The target is a Mov34/MPN/PAD-1 family protein from Gammaproteobacteria, and the binder is a 64-residue helical minibinder.

Target sequence: MDAITPENLKTMFEHGVRQYPQECCGMLFSNGGVHQATNIQQQLHEQNPEVYERGADMGYAFSISDIKLLANSFETPNPAVVIYHSHPDVGAYFSEEDKSKALFCGEPVYPVSYLVLDIRKGAPFGAKLFHFFDSDFHCTETFDEEGRRVNQLRTMST

Starting binder sequence, the first reference: MEEYLIEAIEEFLREVEDLLREYASEIESSGVTREIVERMIDDLDFLYEVFLRKYRIVERAARR

Backbone model:
Amino acid sequence: MDAITPENLKTMFEHGVRQYPQECCGMLFSNGGVHQATNIQQQLHEQNPEVYERGADMGYAFSISDIKLLANSFETPNPAVVIYHSHPDVGAYFSEEDKSKALFCGEPVYPVSYLVLDIRKGAPFGAKLFHFFDSDFHCTETFDEEGRRVNQLRTMST
Amino acid sequence: MEEYLIEAIEEFLREVEDLLREYASEIESSGVTREIVERMIDDLDFLYEVFLRKYRIVERAARR
């Protein structure tokens, strides 16, 4: 993912540190721009805990205005290419909960990759990028705490 | 496939409820205005388009 740079990954890490111990969320556009969204998961949980069983320490949700920004971007020359969120104190993995939000009926809801930020004890520990192919999400890139790419899986094209 | 369609409908209805709660709070603090109502309608139209996209996914899956 060429759009992820050490500079914008640092911006995303700083967002995750500010929100720790809650999850942060946002999106990265093809030009490298970062949108730092407001995680509304805690509000949803407090309003309706039977439907939204997780608080913002264990989940994230975009506002409708941020979902509109995301969806409308795909019709522009600067589309969203990554949705990011942070995992406080649990490591960068793509959980079943994360997959359930990203898929509907086995298909991706958005044409994006997912970047999971590893934030531990209020500090960045790295990130992993997940991409959908072969009917599941796979880790395709790994980044260190300074935002440098330390591993990259080449995905099949065509 | 009926269960995925029901899921899409339930998600849409939950999203509409969440939308109405957000606007209820805004109206309570600011009063009702044409601008607020127009935004509500715009947001509802958007949620319906999201539902229609999920409906199309269910239709494609049923053809497999």

All structures and binding effects described here were computed, not measured, and would need to be confirmed by experiment.

The first mutant, D42N/F46I, changed two neighboring positions on binder helix 2. Predicted affinity decreased, and the starting design remained the reference. Phe46 had lain against Ile64, Ile67, Lys68 and Ala71 of the target; Ile46 kept all of these except Ala71. Asn42 made no lasting contact, where Asp42 had only grazed Lys68, and the salt bridge from binder Asp43 to Lys68 was also lost. Removing a negative charge near a lysine probably did not help, but the two substitutions were not separated.

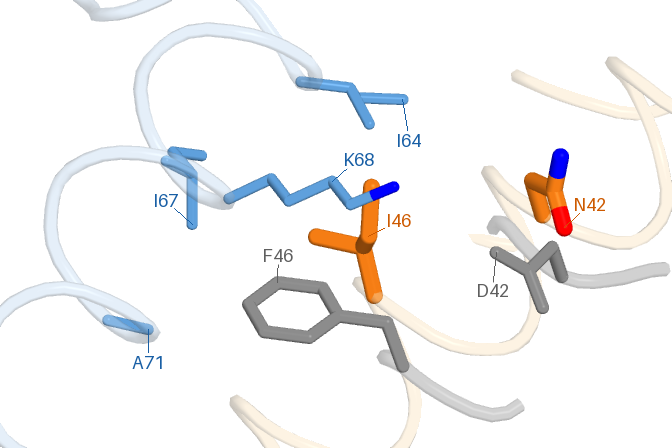
Close-up of F46I and D42N, with the old side chain in gray, the new one in orange and target residues Ile64, Ile67, Lys68 and Ala71 in blue. Dashes in these pictures mark polar contacts in a single prediction; the discussion ignores those that don't recur across predictions.

The I57N mutant carried a substitution further along helix 2. It showed a large predicted loss of affinity and was not carried forward. In the reference, Ile57 made a hydrophobic contact with target Phe104. The mutant gave no reliable modelled complex, so its own contacts cannot be described. A likely reason is that the polar amide of asparagine was a poor substitute for a greasy side chain facing an aromatic ring.

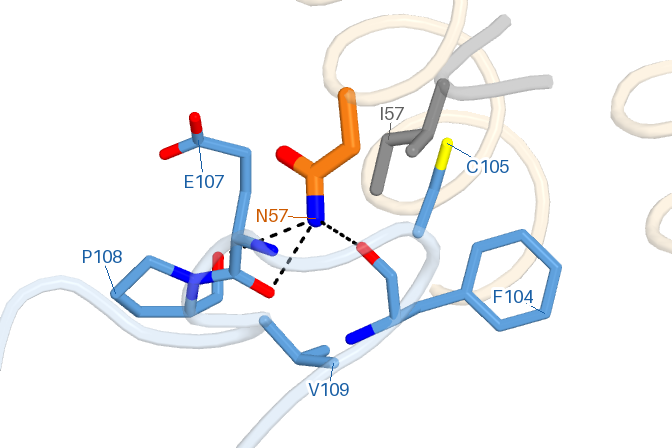
Close-up of I57N, with target residues Phe104, Cys105, Glu107, Pro108 and Val109.

In the D43G mutant, an acidic residue of helix 2 was replaced by glycine. This substitution was predicted to weaken binding greatly, and the reference did not change. Asp43 had touched target Ile64 and formed a salt bridge with Lys68. Glycine has no side chain with which to do either, and it also tends to loosen helices; both may have contributed. No dependable pose was obtained for the mutant.

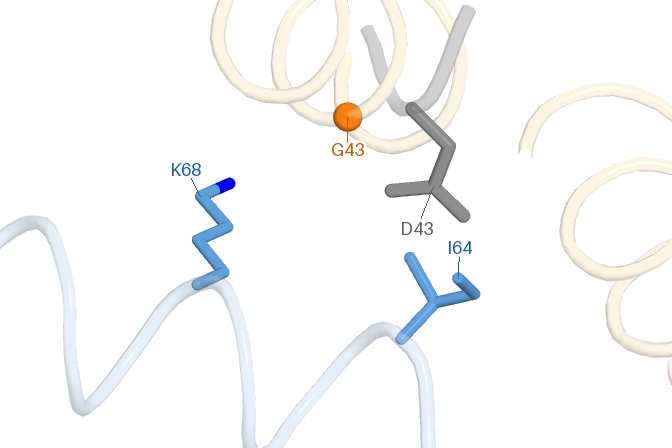
Close-up of D43G, with target residues Ile64 and Lys68.

The K54P/A61V mutant combined two substitutions on helix 2. Predicted affinity fell by a large margin, leaving the starting design as the reference. Lys54 had rested against target Phe104, while Ala61 had made only a marginal contact with Cys105. The mutant's binding mode could not be modelled with confidence. Proline is poorly tolerated within helices, which may account for much of the loss, although the contribution of A61V remained unknown.

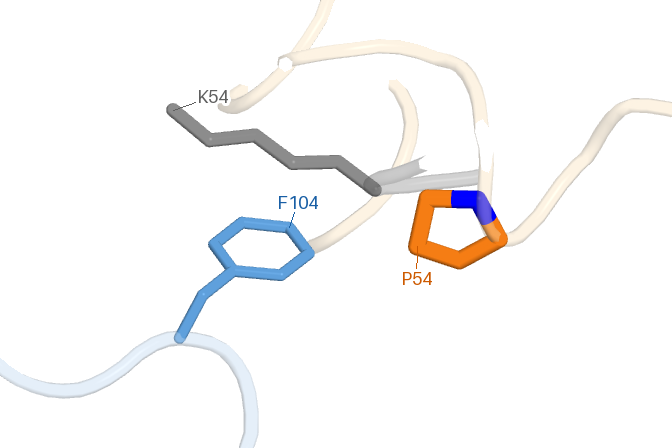
Close-up of K54P, laid onto the pose of the earlier design, with target residue Phe104.

The R14P mutant placed a proline in helix 1. A large predicted loss followed, and the substitution was dropped. Arg14 had contacted target Val51 in the reference, whereas the mutant yielded no trustworthy pose. As proline commonly disrupts helices, the damage probably extended beyond this one contact.

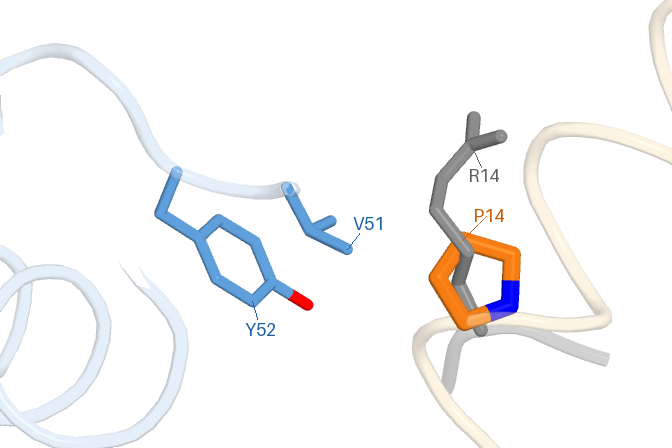
Close-up of R14P, with target residues Val51 and Tyr52.

The R64S mutant altered the last residue of the binder, in the loop after helix 2. Predicted affinity was essentially unchanged, and the reference was kept. Neither Arg64 nor Ser64 held a lasting contact with the target, which is consistent with the neutral result.

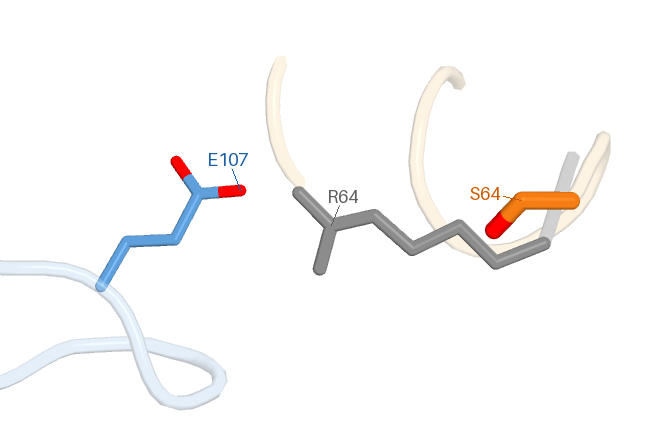
Close-up of R64S, with target residue Glu107.

The A8L/V58I mutant enlarged two hydrophobic residues, one on each helix. The prediction was a large loss of affinity, so neither substitution was retained. Ala8 and Val58 had both lain against target Phe104. The mutant complex was not modelled reliably. The added bulk may have been too much for the space around this ring, but the result does not show which substitution was responsible.

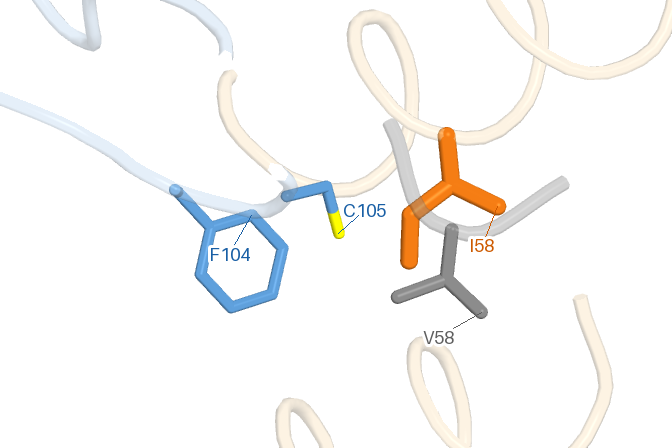
Close-up of V58I, with target residues Phe104 and Cys105.

In the R21A mutant, a long charged side chain on helix 1 was cut back to a methyl group. Predicted affinity decreased, and the reference stayed in place. Arg21 had only brushed target Gln47, and Ala21 did not reach the target. Elsewhere, binder Arg14 gained a hydrogen bond to Tyr52 while Asp18 lost its packing against the same residue. Losing the reach of arginine toward a polar surface may explain the decrease.

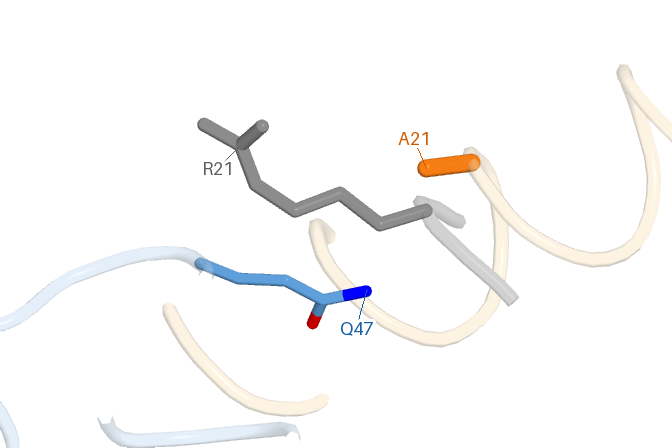
Close-up of R21A, with target residue Gln47.

The R14G mutant returned to position 14 of helix 1. It was predicted to weaken binding, though not as severely as R14P, and was not adopted. The contact between Arg14 and target Val51 disappeared, because glycine has no side chain to supply it. That missing contact, perhaps together with a more flexible helix, is a plausible cause.

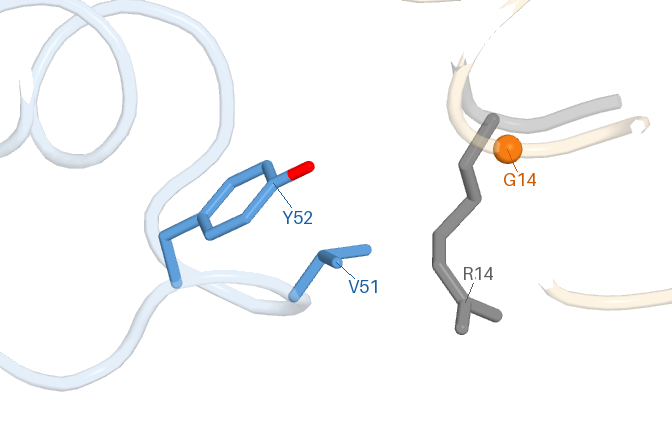
Close-up of R14G, with target residues Val51 and Tyr52.

The K54L mutant exchanged a charged helix 2 residue for a hydrophobic one of moderate size. Predicted affinity dropped sharply, and the starting design was still the reference. Lys54 had contacted target Phe104, a residue against which leucine might have been expected to pack well. No confident complex was found for the mutant, and the known contacts do not explain the size of the loss.

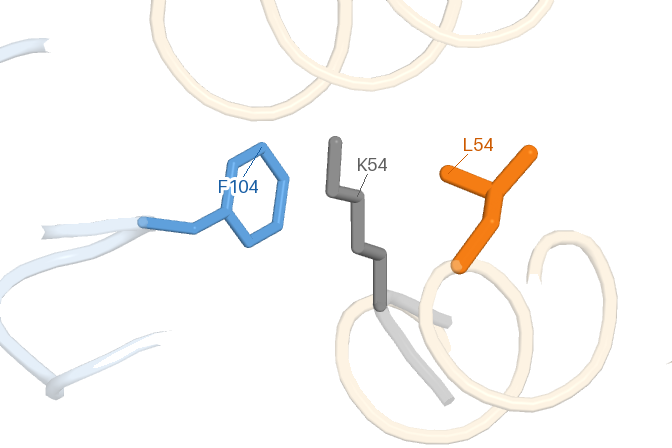
Close-up of K54L, laid onto the pose of the earlier design, with target residue Phe104.

The A61G mutant removed a single methyl group from helix 2. Even so, a large predicted loss resulted, and the substitution was rejected. Ala61 had made only slight contact with target Cys105, so the interface itself offers little explanation. Glycine's weaker helix propensity is one possible factor. The mutant's pose was too uncertain to interpret.

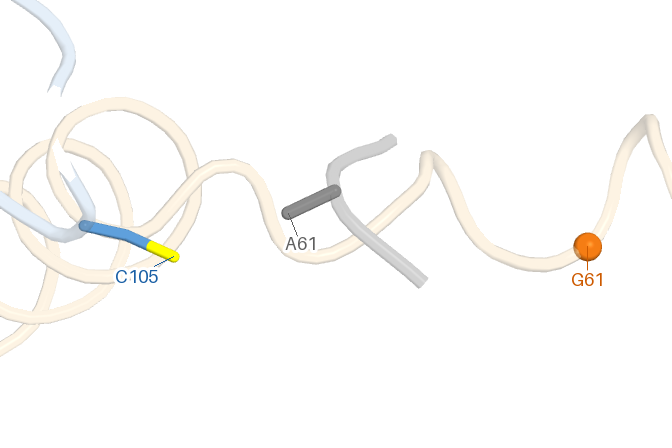
Close-up of A61G, laid onto the pose of the earlier design, with target residue Cys105.

The F46D/L47I mutant changed two adjacent helix 2 residues. Predicted affinity decreased, and the reference was unchanged. Asp46 formed a salt bridge with target Lys68 but gave up the contacts of Phe46 with Ile64, Ile67 and Ala71. Ile47 still touched Ile64, as Leu47 had. In addition, binder Asp43 lost its salt bridge to Lys68, and Val58 lost its contact with Phe104. The new charge pair probably did not compensate for the lost hydrophobic contact.

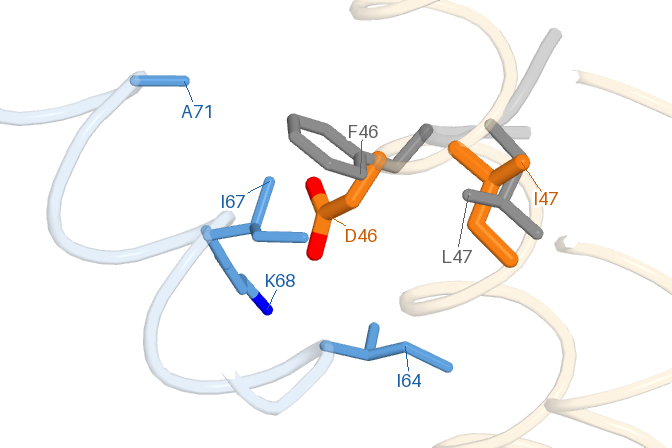
Close-up of F46D and L47I, with target residues Ile64, Ile67, Lys68 and Ala71.

The F46T mutant tested a small, partly polar residue at position 46 of helix 2. Predicted affinity increased, and this mutant became the new reference. Thr46 still touched target Ile64, Ile67 and Lys68, losing only Ala71, while binder Arg53 gained a contact with Tyr110. There were losses too: Asp18 no longer engaged Tyr52, and Asp43 lost its salt bridge to Lys68. The contact changes therefore do not clearly account for the gain.

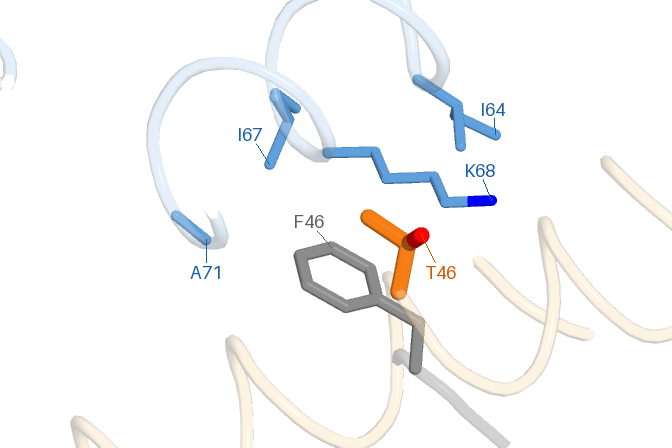
Close-up of F46T, with target residues Ile64, Ile67, Lys68 and Ala71.

The D18F mutant, built on F46T, introduced an aromatic residue into helix 1. It showed a predicted gain in affinity and replaced F46T as the reference. Asp18 had made no lasting contact in that background. Phe18 reached target Ile40, Gln43, Leu44 and Gln47, and the neighboring binder residue Arg21 now also lay against Gln47. The large hydrophobic ring probably made use of a surface that the aspartate had left uncovered.

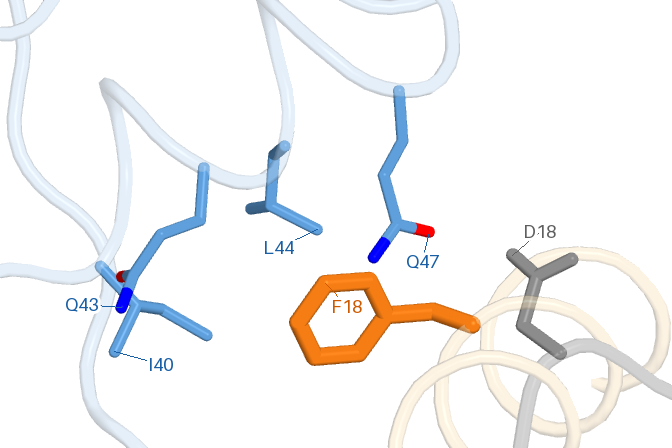
Close-up of D18F, with target residues Ile40, Gln43, Leu44 and Gln47.

The R21S mutant shortened the arginine beside Phe18. Predicted affinity decreased, so F46T/D18F stayed as the reference. Ser21 lost the contact with target Gln47, Phe18 no longer touched Ile40 or Gln43, and Arg53 separated from Phe74. Serine is polar but short, which suggests that the length of arginine mattered here.

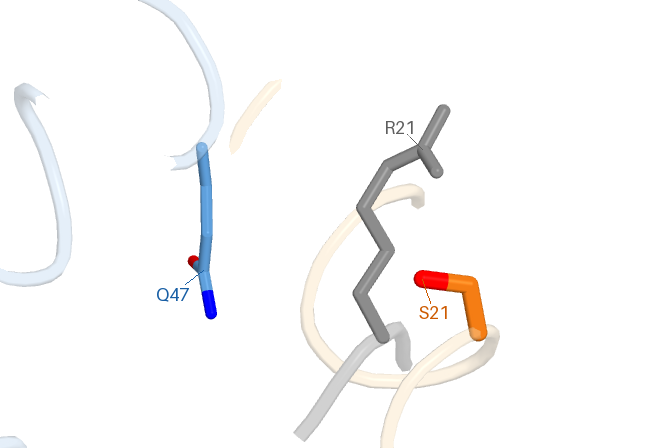
Close-up of R21S, with target residue Gln47.

The M1P/L19S mutant changed the first residue of the binder and a leucine on helix 1. It was predicted to weaken binding, and neither substitution was kept. Pro1 lost the contact that Met1 had made with target Cys105, and Ser19 barely reached Ile64, which Leu19 had packed against. Phe18 also lost Ile40, and Arg21 lost Gln47. Less hydrophobic contact is a reasonable explanation, but the two effects cannot be separated.

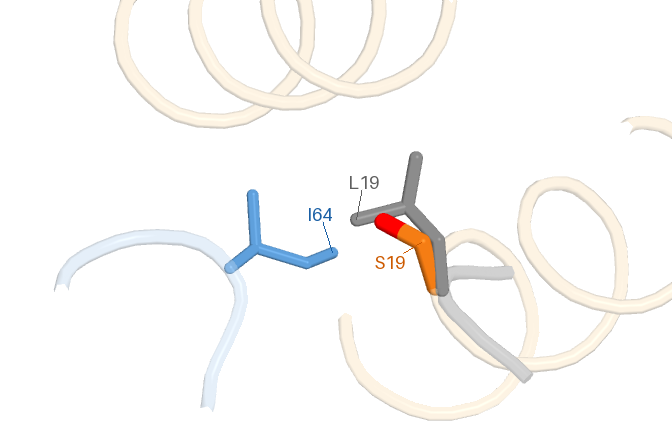
Close-up of L19S, with target residue Ile64.

The R14N/I57L mutant combined a helix 1 substitution with one on helix 2. Predicted affinity increased, and the mutant became the reference. Asn14 kept the contact with target Val51. Leu57 moved from Phe104 and Glu107, the partners of Ile57, to Val109, which Lys54 now touched as well; Val58 added Cys105. In exchange, Tyr4 lost Phe104, Arg53 lost Phe74, and the salt bridge from Arg60 to Glu107 was broken. Hydrophobic contact around Val109 may have helped, but the gain cannot be assigned to either substitution alone.

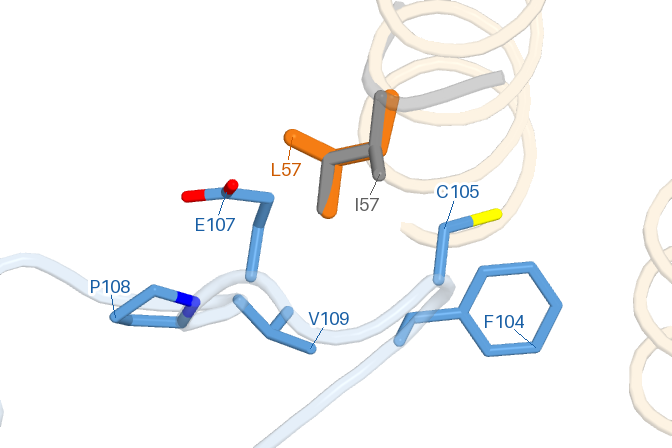
Close-up of I57L, with target residues Phe104, Cys105, Glu107, Pro108 and Val109.

This last mutant was the best design overall, with a large predicted gain over the starting binder. It carried R14N, D18F, F46T and I57L.

Final binder sequence: MEEYLIEAIEEFLNEVEFLLREYASEIESSGVTREIVERMIDDLDTLYEVFLRKYRLVERAARR

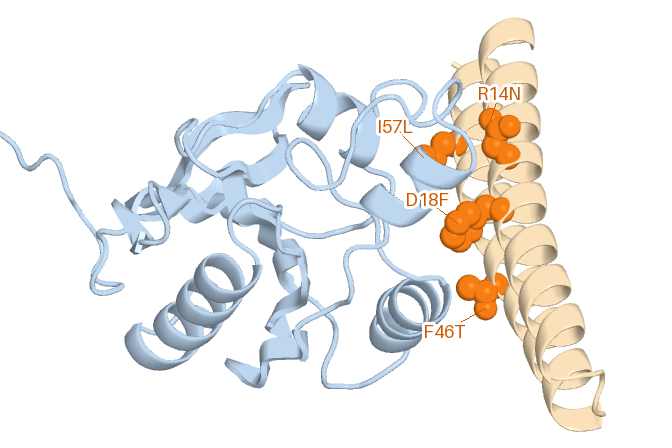
The whole final complex, with the target in pale blue, the binder in pale orange and the side chains that differ from the start shown as orange spheres.

Taken together, the predictions favor a binder that covers two connected areas of this target. On the first, formed by Ile40, Gln43, Leu44, Gln47, Ile64, Ile67 and Lys68, they favor a large aromatic residue at position 18, a long arginine at 21 and threonine at 46. Leucine at 19 appears useful, though it was tested only alongside M1P. Aspartate at 43 should not become glycine, yet its salt bridge to Lys68 seems dispensable, since F46T improved the prediction without it.

On the second area, around Phe104, Cys105, Val109 and Tyr110, position 57 calls for a hydrophobic side chain and position 54 for lysine. Small residues, alanine at 8 and valine at 58, are the safer choice, although their enlargement was tested only as a pair. Alanine at 61 is also best left alone. At position 14, near Val51, a side chain that maintains contact is favored; asparagine served in the best design, but only in combination with I57L.

The predictions advise against proline or glycine within the helices, a polar residue at 57, and shortening Arg21. They also caution against judging a substitution by its contacts alone, as K54L, A61G and F46T all showed. Position 64, which lies outside the interface, appears free to vary.